# A nanobody against the helical face of a DUF1318 protein

A methionine sits in the middle of this site, its greasy side chain presented on a helix one turn from a lysine. The target was a DUF1318 domain-containing protein from Enterobacterales, and the binder a nanobody of 117 residues.

Target sequence: MKIQLAVILVALSLFSGNGWALTLNEARTQGRVGETLNGYLVALQTDAETQALVSEINKARSASYQQLAESNNIPPDEVAKMAGQKLVARAKPGEYVQGINGKWLRK

Starting nanobody: QLQLVESGGGLVQAGGSMRLSCAASGSVKNYLMGWHRQAPGKQRELVAAIDGGLIQYDDSVKGRFTISRDNTKNTVYLQMNSLKVEDTAVYYCARFEFDLGNQVVYWGQGTQVTVSS

A model of the two together, with the target as the first chain:
């Protein structure tokens, strides 16, 4: 049985189109998000996809910070600050970080 | 297993200075290293942290304390100047490892700092 080439090309086009979810690495590289010294991501663009990504990442981070804080008898906001220092230090050239004065810097 | 050993604590008069050292059995380069302190009845609190060229201080110690490290000796320091009675605590050295699937803190045993009025 022969498979029609036109049907395969249409299915591949529909499957591989603009339906791919935004990743954190893509958002960082595109300047859509920035890291803070408080350990939480900030949306730098107002589109719904960017805000949804930031909300989901920060929810997961908050849970991790809380668990680590309890295990180490330290306040959760101090764990978040320690993580923030790591995330800001690891930011690649071209990514956005928040400086100690609260202003955004492009690495 | 990573070992962190603090030293340099003791009794000091208010207004005085003291330097703490944290000797690590492994590298301190490329790691987030920190000093925390715990006063009686309180949680441990951040004092200072260093990661590469990025340094962070708690507001209560800014301008008085300086964190530094010697990567060749695997040692982290805390220089404490203009000490106050409220700086009295056990001071802990820590190495923070924040990776996907590995979020752990290694602590030293602590060194007592007592500031008398």
């Amino acid at each position: 049985m022969k498979i029609q080439l036109a049907v395969i090309l249409v299915a591949l086009s529909l499957f591989s189109g603009n339906g791919w979810a935004l990743t954190l690495n893509e958002a960082r590289t595109q300047g859509r998000v920035g890291e803070t010294l408080n350990g939480y991501l900030v949306a730098l663009q107002t589109d719904a996809e960017t805000q949804a990504l930031v909300s989901e990442i920060n929810k997961a981070r908050s849970a991790s910070y809380q668990q680590l804080a309890e295990s180490n008898n330290i306040p959760p906001d101090e764990v978040a600050k320690m993580a923030g220092q790591k995330l800001v230090a690891r930011a690649k050239p071209g990514e956005y970080v928040q400086g100690i004065n609260g202003k955004w810097l492009r690495k | 297993q990573l070992q962190l050993v603090e030293s340099g604590g003791g009794l000091v008069q208010a207004g005085g200075s003291m330097r703490l050292s944290c000797a690590a059995s492994g590298s301190v380069k490329n790691y987030l290293m920190g000093w925390h302190r715990q006063a009686p009845g309180k949680q441990r609190e951040l004092v200072a942290a260093i990661d590469g060229g990025l340094i962070q201080y708690d507001d209560s110690v800014k301008g008085r304390f300086t964190i530094s490290r010697d990567n060749t000796k695997n040692t982290v320091y805390l220089q404490m100047n203009s000490l106050k009675v409220e700086d009295t605590a056990v001071y802990y050295c820590a190495r923070f490892e924040f990776d996907l699937g590995n979020q752990v803190v290694y602590w030293g045993q602590g060194t007592q700092v007592t500031v008398s009025s």

All structures were computed, and every effect on binding reflects a model's judgment of the interface rather than a measurement. Numbering runs sequentially along each chain and follows no antibody scheme.

At the start, binder residues L32, L46, A49, F96 and F98 surrounded that methionine, target M82, while binder D51 formed a salt bridge with target K86. Each step was made on the best design so far, the baseline.

## Step 1: F98L+D99I

Relative to the baseline, F98L+D99I was predicted to disfavor complex formation. In CDR3, F98 had lain against target L68, M82, A83 and K86, while D99 only grazed target R90. The variant could not be placed reliably, leaving it unclear whether the lost ring or the lost charge mattered. Neither substitution was kept.

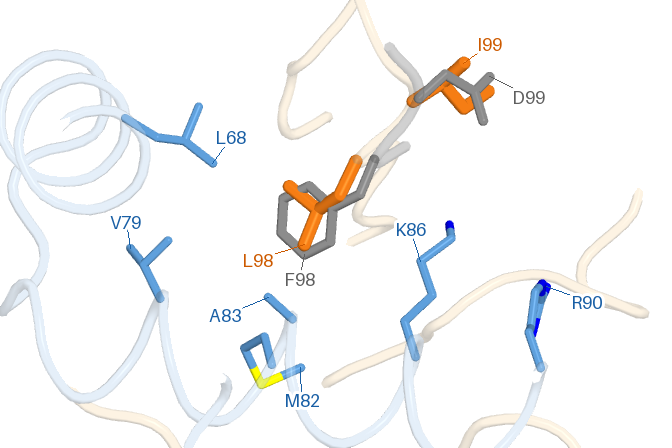
F98L+D99I near target L68, M82, K86 and R90, with old side chains gray, new ones orange and target residues blue. In every panel, a dashed line is a polar contact in that particular model; the text follows the consensus of the predictions, so the two can differ.

## Step 2: F98M+G101L

The F98M+G101L variant was a weaker predicted binder than the baseline and was set aside. It traded the same ring for a flexible thioether and enlarged a CDR3 glycine that had no consistent contact. No dependable pose emerged to explain the loss.

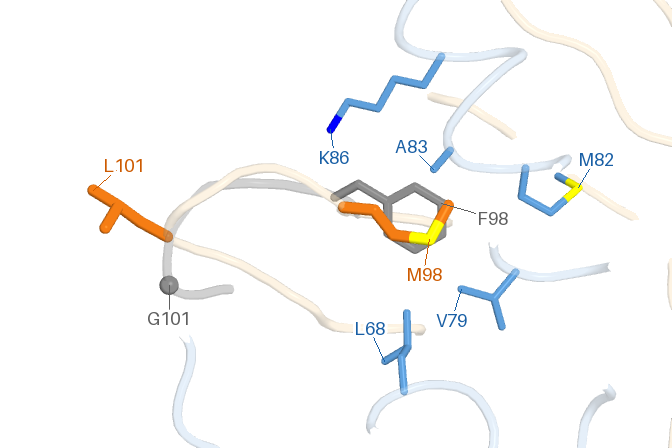
F98M+G101L with target L68, M82, A83 and K86.

## Step 3: G101L+V105L

Taken together, G101L+V105L appeared to favor binding in the model, and the pair entered the baseline. Binder V105 had touched target L68 and N72; the longer leucine kept N72 and reached M82 instead of L68. Binder F98 shifted from target L68 and M82 toward L87, and binder Q56 gained a hydrogen bond to target Q85. Since L101 found no stable partner, V105L seemed the likelier contributor, although it was never tested alone.

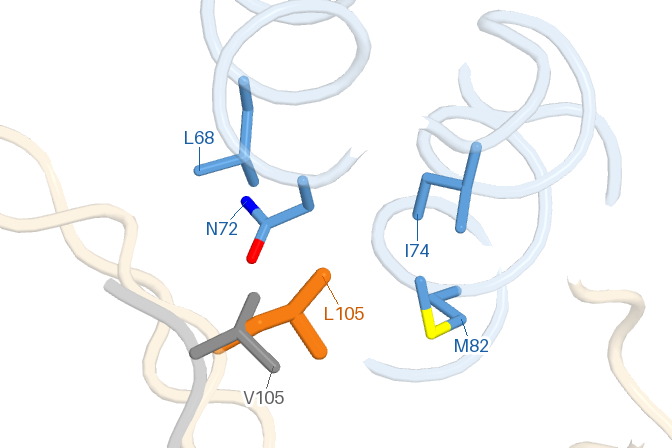
V105L beside target L68, N72, I74 and M82.

## Step 4: L32N+F98N

Modelled with the target, L32N+F98N was seemingly a much weaker binder and was dropped. L32 in CDR1 had covered target M82 and Q85, and binder F98 had rested on target A83, K86 and L87. The new arrangement was uncertain, but short polar amides would plausibly cover these carbon surfaces poorly.

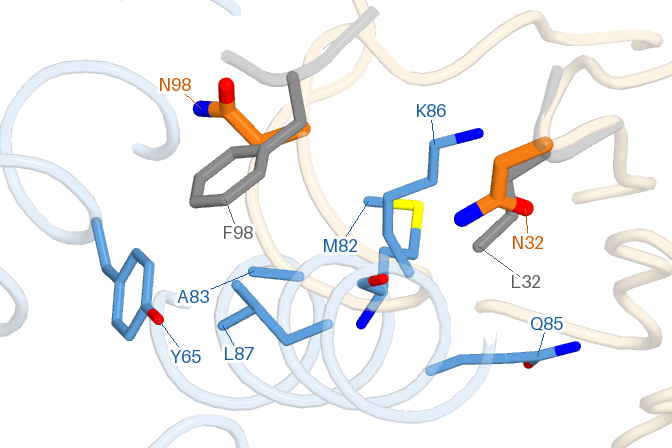
L32N+F98N laid onto the earlier pose, near target M82, Q85, K86 and L87.

## Step 5: D51Q

D51Q produced far looser predicted binding than the baseline. The CDR2 aspartate had paired with target K86, and glutamine, though able to hydrogen bond, cannot balance a lysine's charge. The variant had no trustworthy pose, but the missing salt bridge was the natural explanation. D51 stayed.

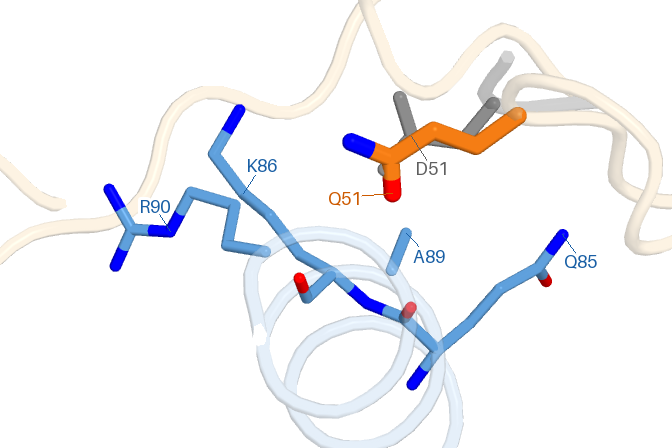
D51Q beside target Q85, K86, A89 and R90.

## Step 6: L54V+F96I

L54V+F96I was expected to render the nanobody much less potent at binding and was discarded. L54 in CDR2 had leaned on target Q85 and V88, and F96 in CDR3 on target L68, M82 and A83. Smaller, beta-branched replacements may have fallen short of these surfaces, although no reliable complex was available to confirm it.

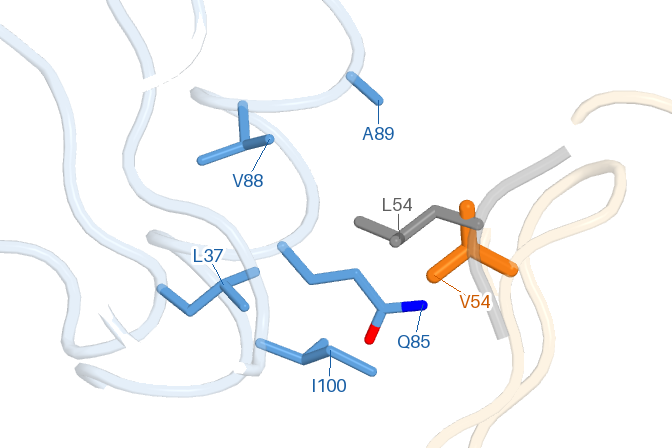
L54V near target L37, Q85 and V88.

## Step 7: F98M+Y106R

F98M+Y106R seemed to favor complex formation in the model and was carried forward. Binder M98 preserved the packing against target A83, K86 and L87 and the backbone hydrogen bond to R90, while position 106 had no lasting contact before or after. Framework H36 gained target M82 and framework L46 packed against target E78, though binder E45 also came near that like charge.

Neither substitution could be credited alone. F98M had been part of a losing pair in step 2, so its surroundings probably mattered.

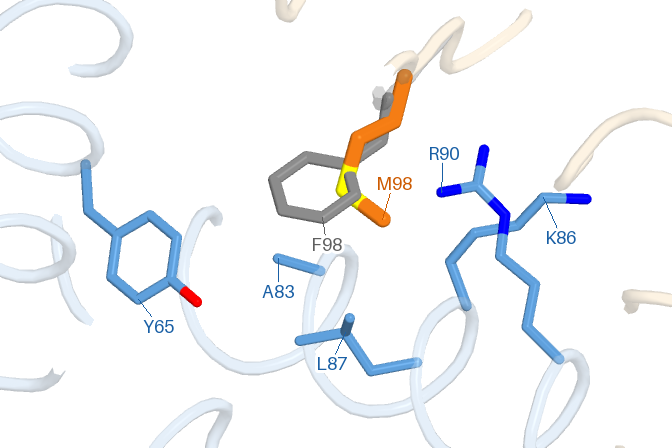
F98M among target A83, K86, L87 and R90.

## Step 8: L100G

The L100G variant was a far stronger predicted binder and became the baseline. Neither leucine nor glycine at this CDR3 position engaged the target steadily. However, neighboring L101 now settled onto target A60 and R61, and binder F96 picked up target L68. Glycine permits backbone angles that other residues resist, and it probably let the loop turn toward that helix.

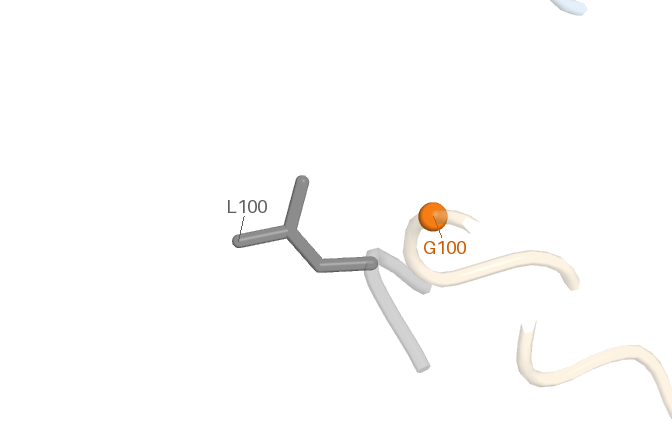
L100G, with no target residue close enough to be drawn.

## Step 9: F96S

Taken on its own, F96S appeared to disfavor modelled binding heavily and was rejected. The ring had covered the nonpolar patch of target L68, M82 and A83, and the serine variant found no convincing placement. A small hydroxyl side chain presumably could not fill that space.

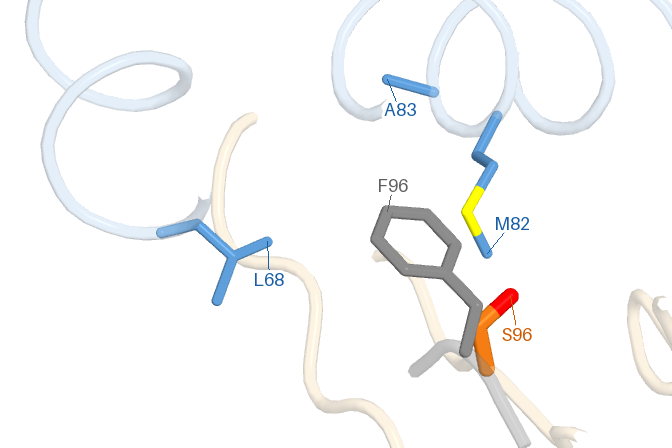
F96S facing target L68, M82 and A83.

## Step 10: L54G+M98E

In the model, L54G+M98E was seemingly a much weaker binder and went no further. Glycine removed the side chain lying on target Q85 and V88, and glutamate put a charge where methionine had met target A83, K86 and L87. Nearby target K86 and R90 might look inviting to an acid, but burying one is costly. With the pose unresolved, the effects could not be separated.

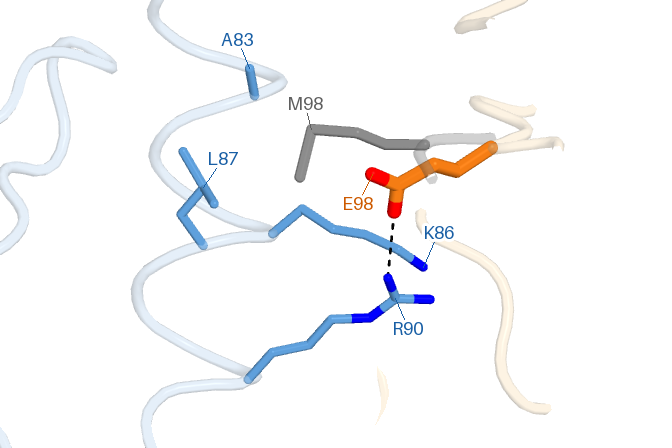
M98E near target A83, K86, L87 and R90.

## Step 11: L32F

L32F gave far looser computed binding, so leucine was retained. The ring still touched target M82 and Q85, but binder N30 lost its backbone hydrogen bond to target K86, and framework H36 and Q43 lost target M82 and N73, respectively. The extra bulk may have wedged its neighbors away.

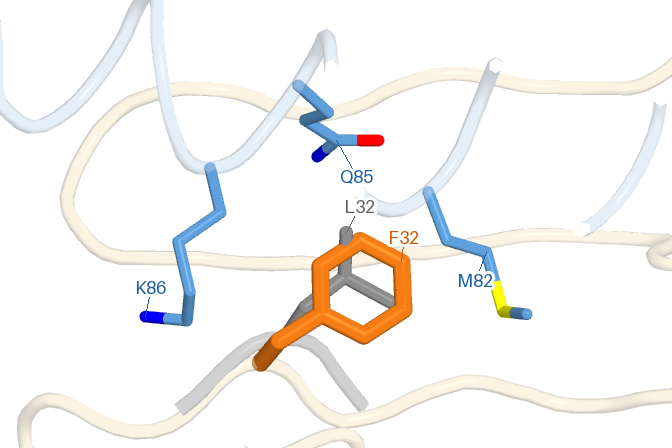
L32F against target M82, Q85 and K86.

## Step 12: L54G+F96A

L54G+F96A was predicted to leave the nanobody much less able to bind and was not adopted. It cut back both the leucine on target Q85 and V88 and the ring on target L68, M82 and A83. No clear binding mode remained, consistent with the cost of losing that ring in step 9.

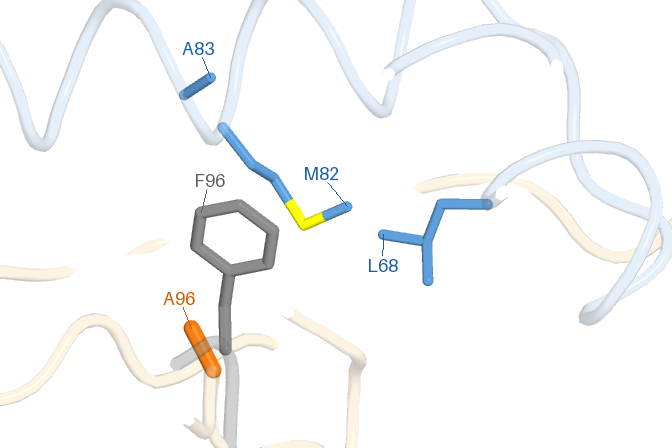
F96A laid onto the earlier pose, with target L68, M82 and A83.

## Step 13: Q103K

Relative to the baseline, Q103K was computed to disfavor complex formation strongly. Like glutamine, the CDR3 lysine hydrogen bonded to target S64 and lay against Y65. Elsewhere, binder L101 left target A60 and R61, and binder D51 lost its packing on target K86. The longer, charged chain perhaps displaced the loop, though its own contacts did not explain the loss. Q103 stayed.

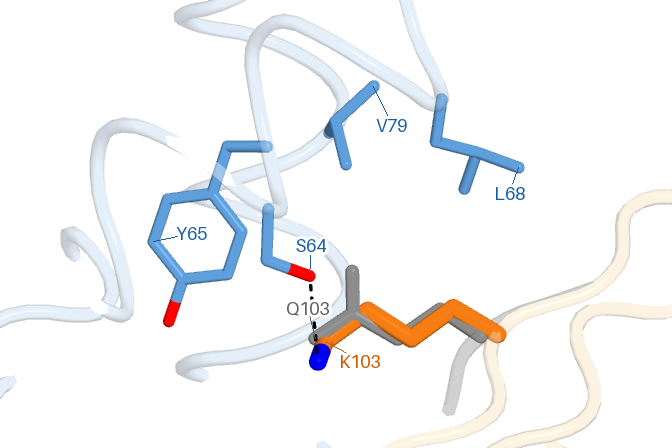
Q103K beside target S64, Y65 and L68.

## Step 14: L101S

The L101S variant was a weaker predicted binder and was passed over. Leucine had spanned target A60, R61 and S64, with a backbone hydrogen bond to S64, whereas serine merely brushed S64. New packing between binder M98 and target R90 apparently did not repay the lost cover on that helix.

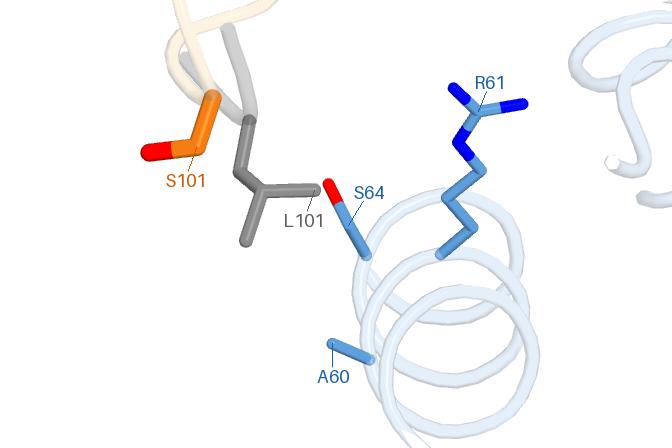
L101S near target A60, R61 and S64.

## Step 15: I55M+F96D

As a pair, I55M+F96D appeared to disfavor binding sharply in the model, and neither was kept. Binder position 55 only skimmed target Q85 either way. Binder D96 abandoned the nonpolar patch for a salt bridge with target K86, while binder D51 switched from that lysine to target R90. The rearranged charge pairs were probably a poor exchange for the ring's packing.

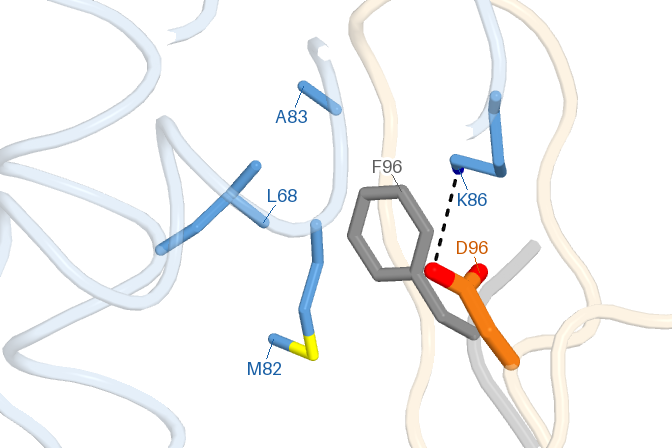
F96D with target L68, M82, A83 and K86.

## Step 16: D51F+M98G

Modelled in complex, D51F+M98G was seemingly a far weaker binder, leaving the baseline unchanged. Binder F51 spread over target Q85, K86, A89 and R90 but could form no salt bridge. Binder G98 offered only a backbone hydrogen bond to target K86, and binder L101 lost part of its hold. Broader contact at position 51 evidently did not offset the combined losses.

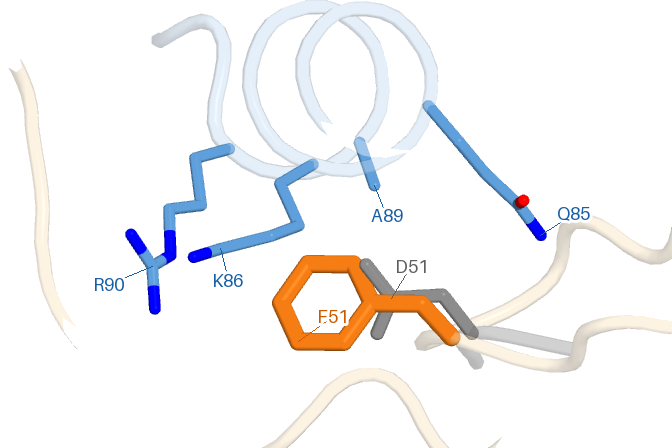
D51F beside target Q85, K86, A89 and R90.

## Step 17: L54G+M98G

L54G+M98G was expected to make binding much less potent and was also dropped. Binder G54 kept the backbone hydrogen bond to target Q85 but lost the packing on Q85 and V88, while binder G98 scarcely reached target K86 and R90. Binder F96 also slipped off target L68. Backbone contact alone seemed insufficient at this pair of positions.

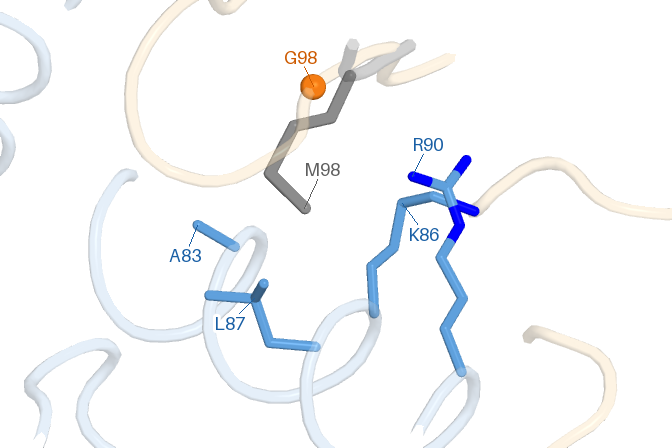
M98G near target A83, K86, L87 and R90.

## The design with F98M+L100G+G101L+V105L+Y106R

The best design overall came from step 8 and was predicted to bind far better than the start.

Final nanobody: QLQLVESGGGLVQAGGSMRLSCAASGSVKNYLMGWHRQAPGKQRELVAAIDGGLIQYDDSVKGRFTISRDNTKNTVYLQMNSLKVEDTAVYYCARFEMDGLNQVLRWGQGTQVTVSS

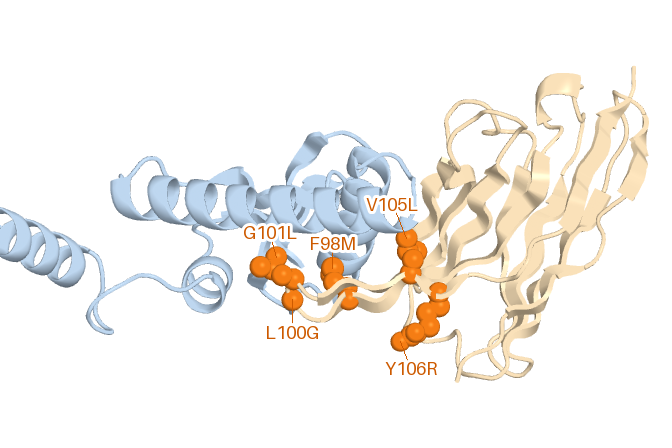
The whole final complex, with the target pale blue, the binder pale orange and side chains that differ from the start as orange spheres.

The predictions favored a fitted hydrophobic cover around target L68, M82 and A83, supplied by an aromatic ring at binder position 96 and leucines at 32 and 105. Beside it, they favored an acid at binder position 51 for target K86 and a sizeable nonpolar side chain at binder 98 for target A83 and L87. Binder L54 covered target Q85 and V88, although the evidence for positions 54, 98 and 105 came only from paired substitutions. Along the target helix bearing A60 and S64, the preferred CDR3 combined glycine at 100, leucine at 101 and neutral glutamine at 103.

The changes to avoid, by these predictions, were small or polar residues at the binder's hydrophobic positions, a neutral residue at 51, a ring at 32 and lysine at 103.